Nanobody Design Against Immunity Protein 35

The target is immunity protein 35 of a polymorphic toxin system from Hymenobacter, possibly a single domain of it.

Target sequence: MIPQEHFRKIDDEQLKLVGALEGYCPVQAEGTVNAYPFYFRARWKEWAFSIAETSLMDAVDMQSFEGGEAYGFLVSGSVPGKYDASWMDYDVAEAIIKDCCRQYHQLRSA

Starting nanobody, the first working design, numbered sequentially: QVQLQESGGGLVQAGGSLRLSCAASGSTSSLHRMGWYRQAPGKLRELVAAILRGELPIYADSVKGRFTISRDNAKNTVYLQMNSLKAEDTAVYYCNARKFTGDGVIDYWGQGTQVTVSS

Modelled complex:
């Protein structure tokens, strides 16, 4: 089935999240969480979400740089069953991004 | 294959304003975002502001509330309005354009334009 949606804005004031999903193979997003840049990528059986808390590291590079999680927040997961995450539904991708944002805010609220 | 042409840099007094422009040409239809980085002598290059395809801005904390990024879709041009300039804003400002790829991103860079803020 060919996806109809190739771009989606995300704006969630409660999570301090602003960004956009774009494309397939992979599904990707950039934006900010609490003014820090984030990057999301979903491909094959996996997805990853990173927030860069320093200008010394790009959120994109955090996902491939060994030890990148030290520069902010990095979490990843797998997709269930026979799904190919490269074609992830944008409703699913948005839900994952928001869940990652909730996890992030919990970790930083002390 | 994206070419970036910056303009608008120069010397300005502290508290003043300056507007940078960057026009993109070439294979521009697939650009995910355009934006500005800056680099002061002896410092690492840092993101200043970016604007995503959906006209969603991203700002560094140090410039939020003072700088505004905007885009003219018809001209493939991005603008950075810099208000309330401070000495610490002195740097070479580089235009950047970004495409998404299968393994991450590809970044394109302009040659840079000097912004100098005097007191």
């Amino acid at each position: 089935m060919i996806p109809q949606e190739h771009f989606r804005k995300i704006d969630d004031e409660q999570l301090k999240l602003v960004g956009a999903l774009e494309g397939y193979c992979p599904v990707q997003a950039e934006g900010t969480v609490n003014a820090y840049p984030f990057y999301f990528r979903a491909r094959w059986k996996e997805w990853a979400f990173s927030i860069a808390e320093t200008s010394l590291m790009d959120a994109v590079d955090m996902q491939s740089f060994e030890g990148g999680e030290a520069y902010g927040f990095l979490v990843s997961g797998s997709v269930p069953g026979k799904y190919d995450a490269s074609w992830m539904d944008y409703d699913v991708a948005e839900a994952i991004i928001k869940d990652c944002c909730r996890q992030y805010h919990q970790l930083r609220s002390a | 294959q994206v070419q970036l042409q910056e303009s608008g840099g120069g010397l300005v007094q502290a508290g003043g304003s300056l507007r940078l422009s960057c026009a993109a040409s070439g294979s521009t239809s697939s650009l995910h975002r355009m934006g500005w980085y800056r680099q002061a002598p002896g410092k690492l290059r840092e993101l200043v502001a970016a604007i995503l395809r959906g006209e969603l801005p991203i700002y560094a904390d140090s410039v939020k509330g003072r700088f505004t990024i905007s885009r003219d879709n018809a001209k493939n041009t991005v603008y950075l309005q810099m208000n309330s300039l401070k000495a610490e804003d002195t740097a070479v400002y580089y235009c950047n354009a970004r495409k998404f790829t299968g393994d991450g991103v590809i970044d394109y860079w302009g040659q840079g334009t000097q912004v100098t803020v005097s007191s």

The structures and the effects on binding are all computational predictions, not measurements.

Q: Does Gly54Pro + Ile58Arg improve predicted recognition of the target?

A: No, predicted recognition worsens greatly, and no reliable complex emerges. In the binder's CDR2, Gly54 grazes target Phe7 and Lys9, while Ile58 rests on target Gly31 and Thr32. Proline may strain the loop, or arginine may suit that small strand patch poorly.

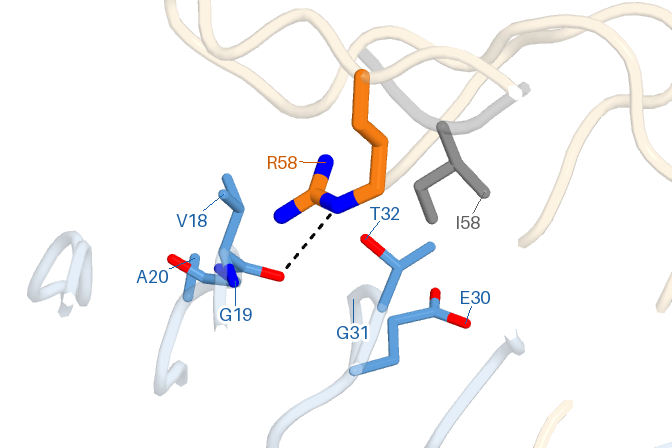
Ile58Arg near target Gly31 and Thr32, with the old side chain gray, the new one orange and target residues blue. Each close-up shows one of several predicted models, with close polar atoms joined by dashes; the description keeps to bonds found in a majority of the models.

Q: Could you help me check whether the Leu52Arg + Ile58Thr mutant is predicted to bind better than the working design?

A: It is predicted to be a much poorer binder. In CDR2, Arg52 keeps leucine's contact with target Glu30 and reaches Gly31, but forms no salt bridge. The smaller, polar Thr58 retains target Thr32 and loses Gly31, suggesting a poorer fit.

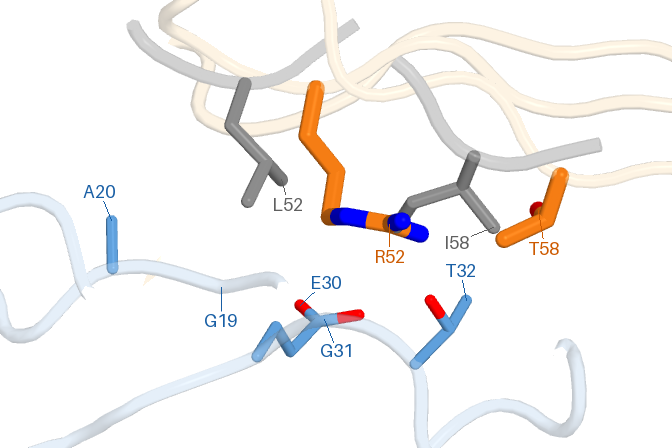
Leu52Arg + Ile58Thr beside target Glu30, Gly31 and Thr32.

Q: Does His32Pro + Phe100Gly + Gly102Leu reduce the binder's predicted affinity?

A: Yes, predicted affinity falls sharply, with no dependable pose. Proline cannot reproduce the hydrogen bonds from CDR1's His32 to target Glu22 and Glu30. In CDR3, glycine removes the ring lying across those glutamates and target Gln28, while leucine adds bulk where the backbone bonds to target Arg43.

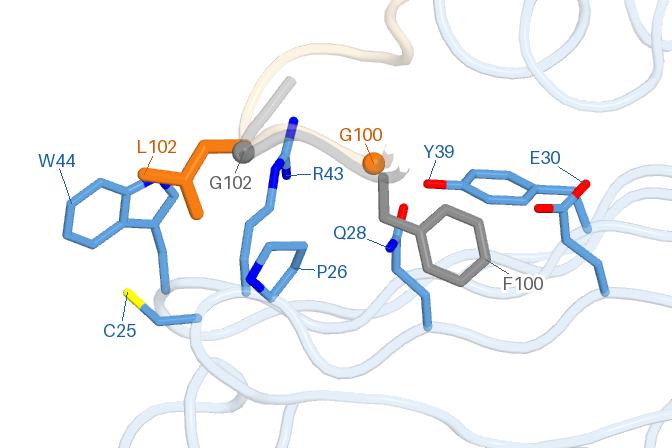
Gly102Leu + Phe100Gly near target Cys25, Gln28, Glu30 and Arg43.

Q: True or false: His32Arg + Gly102Ser is expected to cost the binder some binding.

A: False; predicted binding is about level, and the working design stays. Arg32 trades histidine's hydrogen bonds for a salt bridge to target Glu22, plausibly an even exchange. Ser102 preserves the backbone hydrogen bond to target Arg43.

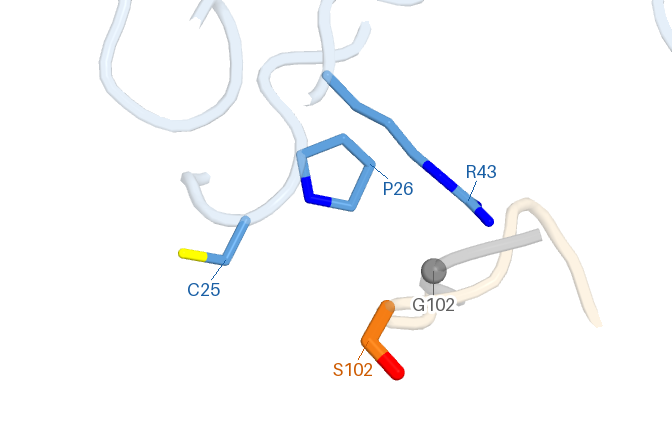
Gly102Ser beside target Cys25, Pro26 and Arg43.

Q: Does Leu56Tyr + Gly104Asn confer better modelled recognition?

A: No, modelled recognition worsens. Tyr56 in CDR2 covers target Val18 and Gly19, as leucine does. In CDR3, Gly104 brushes target Gln28, Tyr39 and Arg41, but Asn104 brushes only Gln28. These small differences leave the decline unexplained.

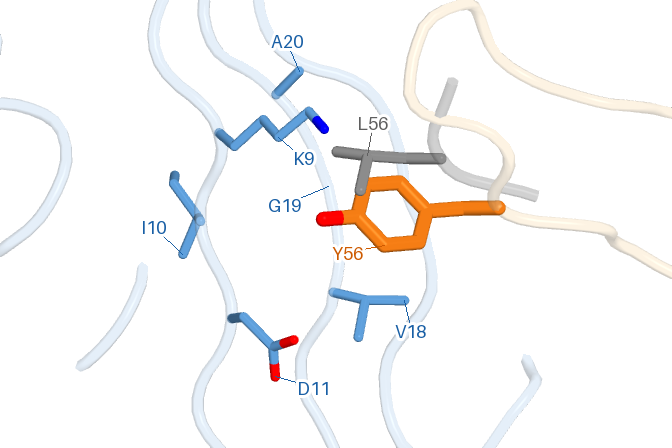
Leu56Tyr beside target Val18 and Gly19.

Q: Is the Ile58Asn + Phe100Gln + Gly102Leu version predicted to be a better binder?

A: No, it is predicted to be far poorer. Asn58 loses target Gly31, Gln100 keeps only target Gln28, and binder His32 loses its bond to Glu22. Leu102 gains target Cys25 while still bonding to Arg43, apparently too little to offset the lost hydrophobic cover.

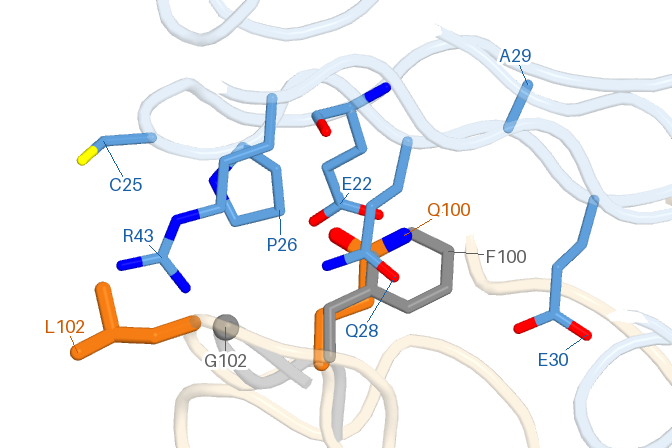
Phe100Gln + Gly102Leu near target Glu22, Cys25, Gln28 and Glu30.

Q: Does Arg98Lys + Thr101Ile lower the computed affinity?

A: Yes, computed affinity drops steeply. Arg98 in CDR3 bridges target Glu30 and Asp58, whereas lysine turns to target Val60 and Asp61. Ile101 loses the backbone bond to target Gln28, and binder His32 releases its glutamates. Positive charge alone may not replace arginine's broad, forked tip.

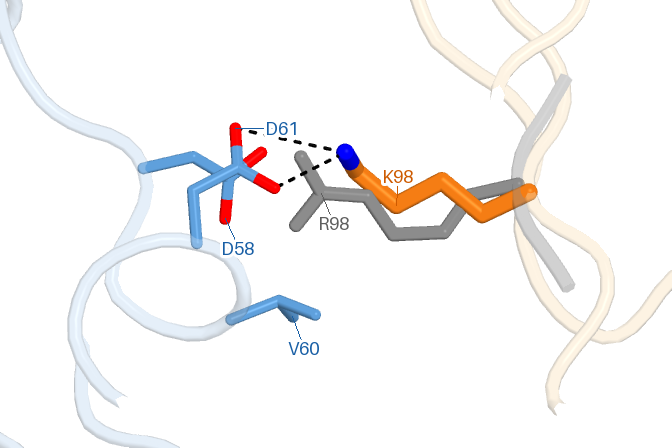
Arg98Lys near target Asp58, Val60 and Asp61, with the old binder laid onto the new pose.

Q: True or false: Tyr59Phe + Gly104Phe would cost some predicted binding.

A: True, predicted binding is lost. CDR2's position 59 gives up its light touch on target Ala35, and Phe104 finds no lasting partner. Binder Thr101 also loses its backbone bond to target Gln28, so bulk at 104 may disturb CDR3.

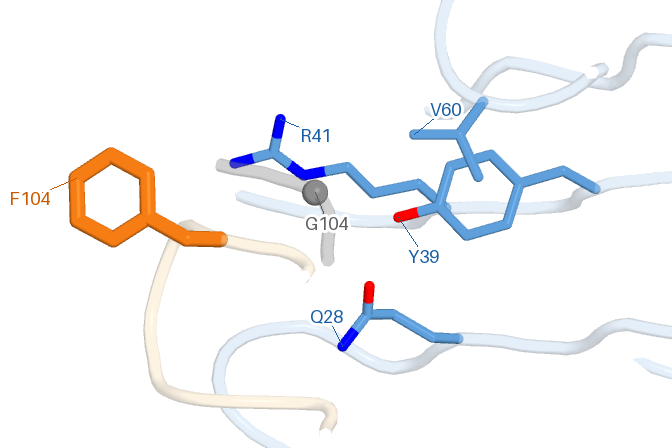
Gly104Phe near target Gln28, Tyr39 and Arg41.

Q: Does His32Asn + Glu55Arg improve predicted recognition?

A: Yes, predicted recognition improves, and this mutant becomes the working design. Asn32 keeps the hydrogen bond to target Glu22 but drops Glu30. Position 55 in CDR2 has no stable contact before or after, while framework Leu47 gains target Ser55. The contacts offer no clear explanation, though added positive charge may suit this acidic surface.

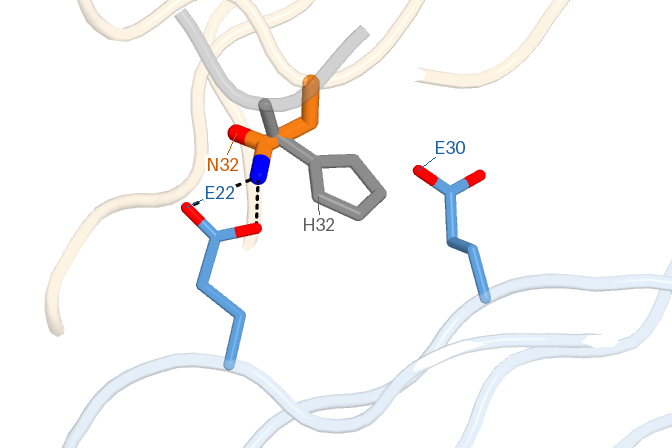
His32Asn beside target Glu22 and Glu30.

Q: Could you check whether Leu56Ala + Gly102Pro + Gly104Leu makes a better binder in the prediction?

A: It makes a far poorer predicted binder, with no convincing placement. Alanine shortens the side chain now touching target Val18 and Gly31. Replacing the flexible CDR3 glycines may also distort the backbone that bonds to target Arg43.

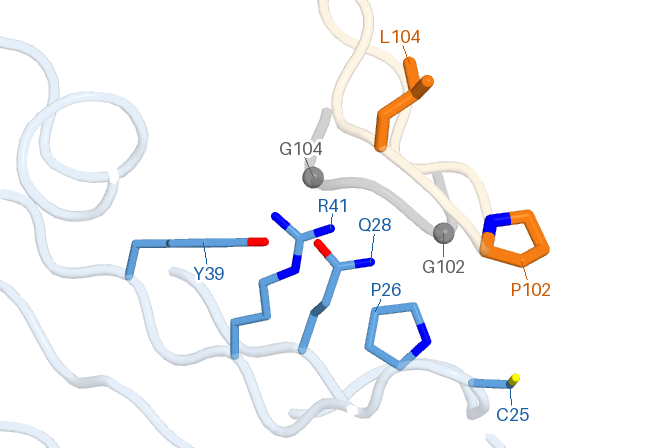
Gly102Pro + Gly104Leu near target Cys25, Pro26, Tyr39 and Arg41.

Q: Does Leu56Met + Arg98Tyr + Asp103Lys reduce the expected affinity?

A: Yes, expected affinity decreases greatly, and the pose is uncertain. Methionine is a mild swap beside target Val18. More probably to blame, tyrosine removes the charge facing target Glu30 and Asp58, and lysine puts a positive charge where CDR3's Asp103 pairs with target Arg43.

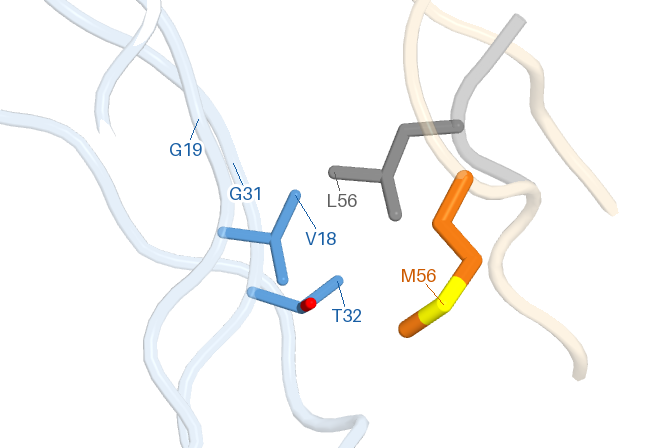
Leu56Met near target Val18 and Gly31, with the mutant laid onto the earlier design's pose.

Q: True or false: Asn32Tyr + Gly102Leu + Gly104Asp is predicted to weaken binding.

A: True, much of the predicted binding goes, and no trustworthy complex forms. Tyrosine replaces the compact amide bonded to target Glu22, while CDR3 gains side chains near target Arg43 and Tyr39. Crowding is possible, but the changes cannot be separated.

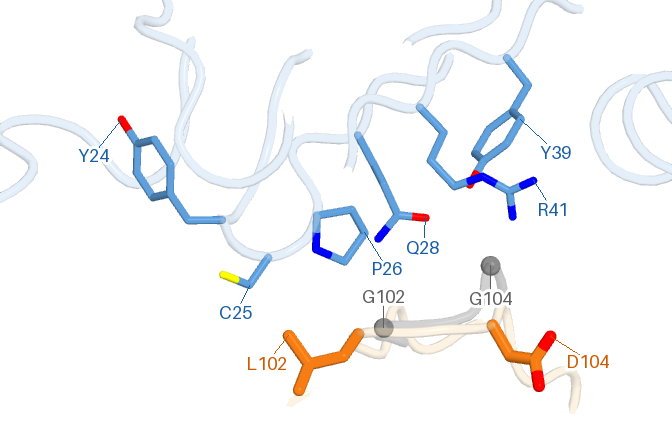
Gly102Leu + Gly104Asp near target Cys25, Gln28, Tyr39 and Arg41.

Q: Does Leu52Met + Arg53Ser + Asp103Asn give better computed recognition?

A: No, computed recognition worsens. Met52 keeps leucine's contacts with target Glu30 and Gly31, but Ser53 in CDR2 abandons the salt bridge to target Glu22. Asn103 loses the backbone bond to target Arg41 and holds Arg43 by a hydrogen bond instead of a salt bridge, plausibly loosening CDR3.

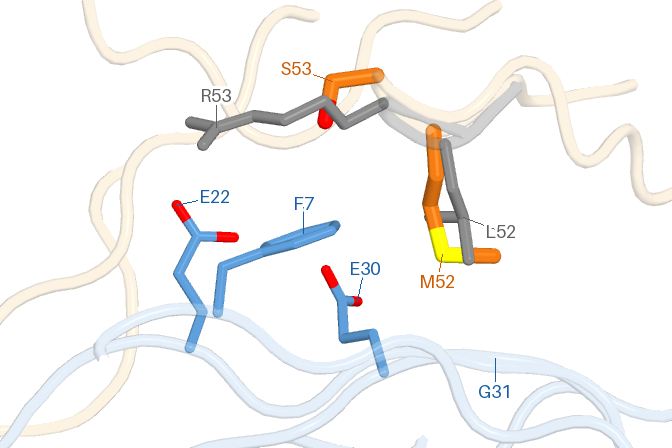
Leu52Met + Arg53Ser near target Glu22, Glu30 and Gly31.

Q: Is the Arg33Tyr + Arg98Gln + Val105Thr version expected to bind better than the working design?

A: No, it is expected to be far poorer, and its position is unresolved. Arg33 in CDR1 and Arg98 both pair with target Glu30, so removing them probably leaves that acid uncompensated. Threonine also adds polarity where CDR3's Val105 meets target Val60.

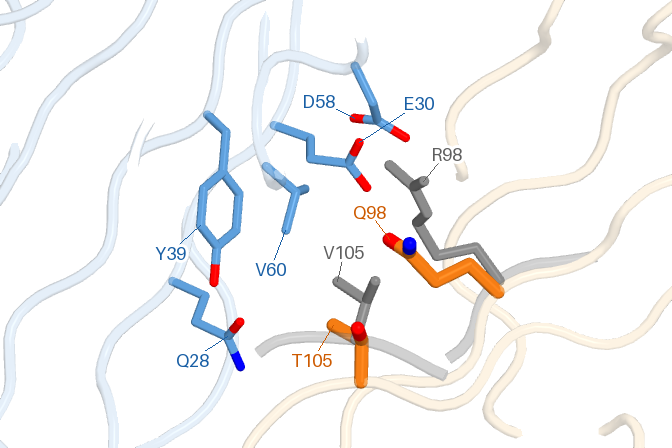
Arg98Gln + Val105Thr near target Glu30, Asp58 and Val60, with the mutant laid onto the earlier design's pose.

Q: Does Ile58Val + Gly104Leu reduce modelled affinity?

A: Yes, modelled affinity falls heavily. The shorter Val58 only skims target Thr32 and Pro37, where isoleucine sits snugly, and Leu104 makes no lasting contact. Binder Asn32 and Phe100 lose target Glu22, and Arg98 loses Glu30, suggesting a wider shift.

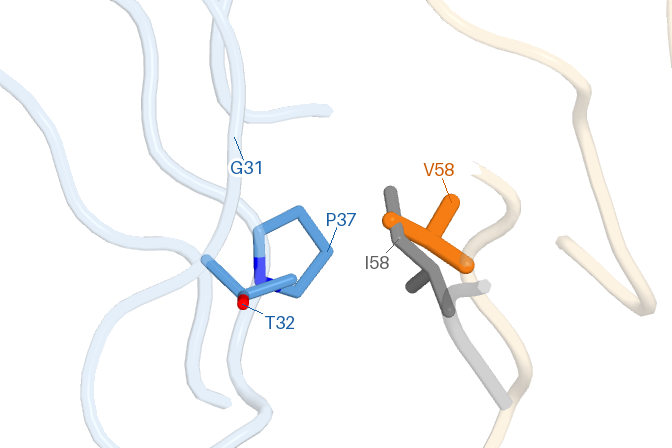
Ile58Val beside target Gly31, Thr32 and Pro37.

Q: True or false: Ile58Gln + Phe100His + Gly104His would cost predicted binding.

A: True, the predicted loss is large, with no credible pose. Polar side chains replace hydrophobic ones over target Thr32 and Pro37 and over Glu22, Gln28 and Glu30. The ring added at 104 may also disrupt CDR3.

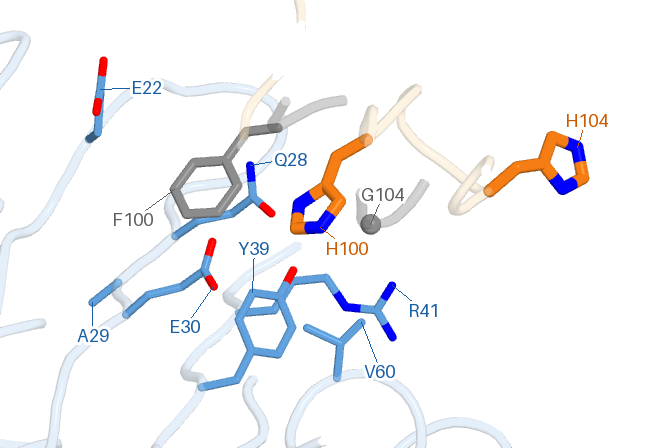
Phe100His + Gly104His near target Gln28, Glu30, Tyr39 and Arg41.

Q: Does Leu56Ile + Gly102Tyr improve predicted recognition?

A: Yes, predicted recognition improves, and both changes join the working design. Ile56 keeps target Val18 and exchanges Gly31 for Gly19, while binder Gly54 gains a backbone bond to target Lys9. Tyr102 trades the backbone bond to target Arg43 for contact with Cys25 and a hydrogen bond to Trp44. Its ring and hydroxyl may usefully extend the interface.

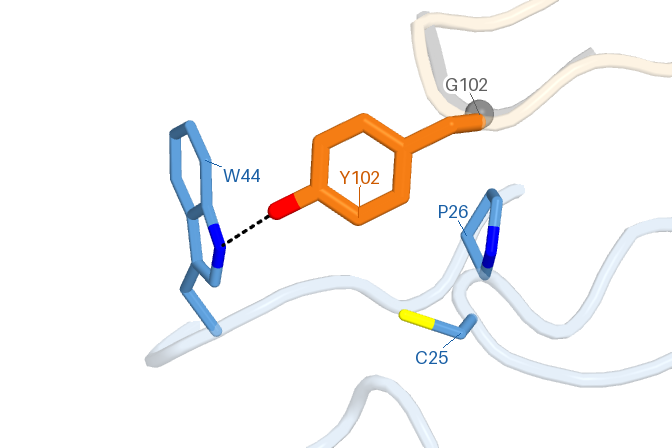
Gly102Tyr beside target Cys25, Pro26 and Trp44.

Q: Could you check whether the Arg53Gly + Lys99Glu + Phe100Tyr mutant is the better predicted binder?

A: Yes, it is the better predicted binder and becomes the working design. Gly53 gives up the salt bridge to target Glu22, which thus seems dispensable, and position 99 in CDR3 still has no steady partner. Tyr100 leaves Glu22 but stays against target Gln28 and Glu30, adding a hydrogen bond to Glu30 that may explain the gain.

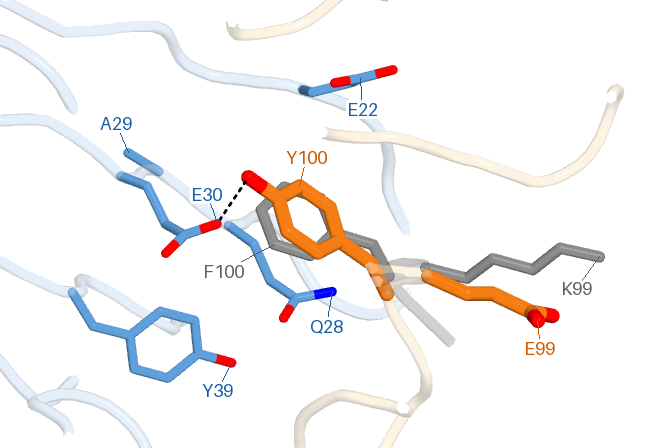
Phe100Tyr + Lys99Glu near target Glu22, Gln28 and Glu30.

Q: Does Asn32Arg + Arg98Tyr reduce the predicted affinity?

A: Yes, predicted affinity plunges, and no reliable complex appears. Arginine displaces the asparagine bonded to target Glu22, but was tolerated there earlier. The likelier cause is losing Arg98's salt bridges to target Glu30 and Asp58.

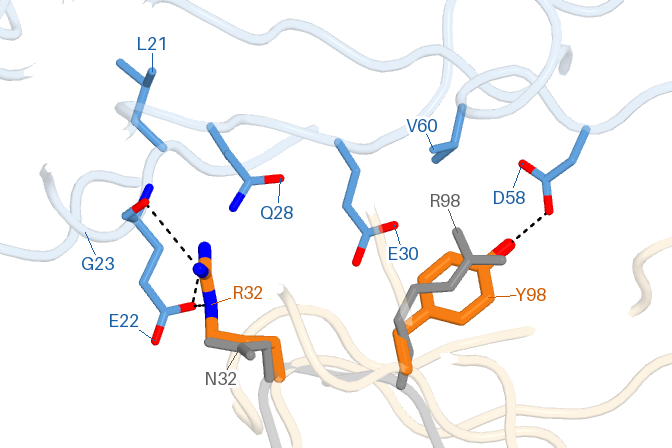
Arg98Tyr + Asn32Arg near target Glu22, Glu30 and Asp58.

The best design carries His32Asn + Arg53Gly + Glu55Arg + Leu56Ile + Lys99Glu + Phe100Tyr + Gly102Tyr. It is predicted to bind far better than the start, with a confidently modelled interface.

Final sequence: QVQLQESGGGLVQAGGSLRLSCAASGSTSSLNRMGWYRQAPGKLRELVAAILGGRIPIYADSVKGRFTISRDNAKNTVYLQMNSLKAEDTAVYYCNAREYTYDGVIDYWGQGTQVTVSS

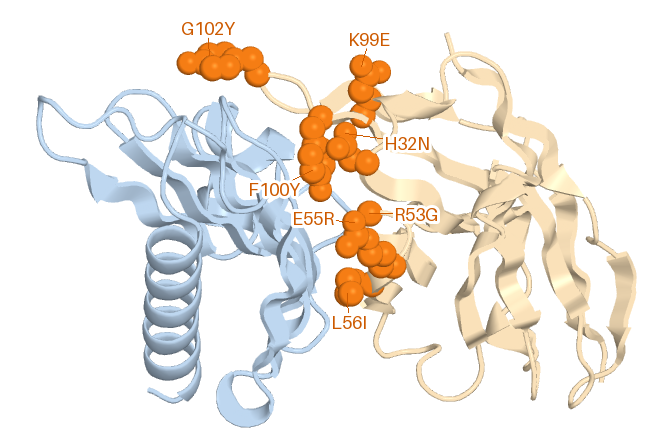
The final complex, with the target pale blue, the binder pale orange and side chains that differ from the start as orange spheres.

Because every mutant combines changes, preferences at single positions remain inferences. The predictions favor a binder that surrounds target Glu30 with Arg33, Arg98 and the ring and hydroxyl of Tyr100, with Arg98 also reaching target Asp58. Target Glu22 suits a hydrogen bond donor such as binder Asn32.

In CDR3, they favor Asp103 opposite target Arg43, Tyr102 against target Cys25 and Pro26, Val105 against target Val60, and backbone bonds to target Gln28, Arg41 and Arg43. In CDR2, they favor aliphatic Leu52, Ile56 and Ile58, which in the best design cover target Gly19, Ala20 and Glu30, Phe7 and Lys9, and Gly31 and Thr32, respectively.

The predictions argue against replacing binder Arg98, Ile58 or Gly104, even conservatively, since every mutant that does so fares worse. They also disfavor removing the negative charge at 103 or putting a small or strongly polar residue in place of the aromatic ring at 100.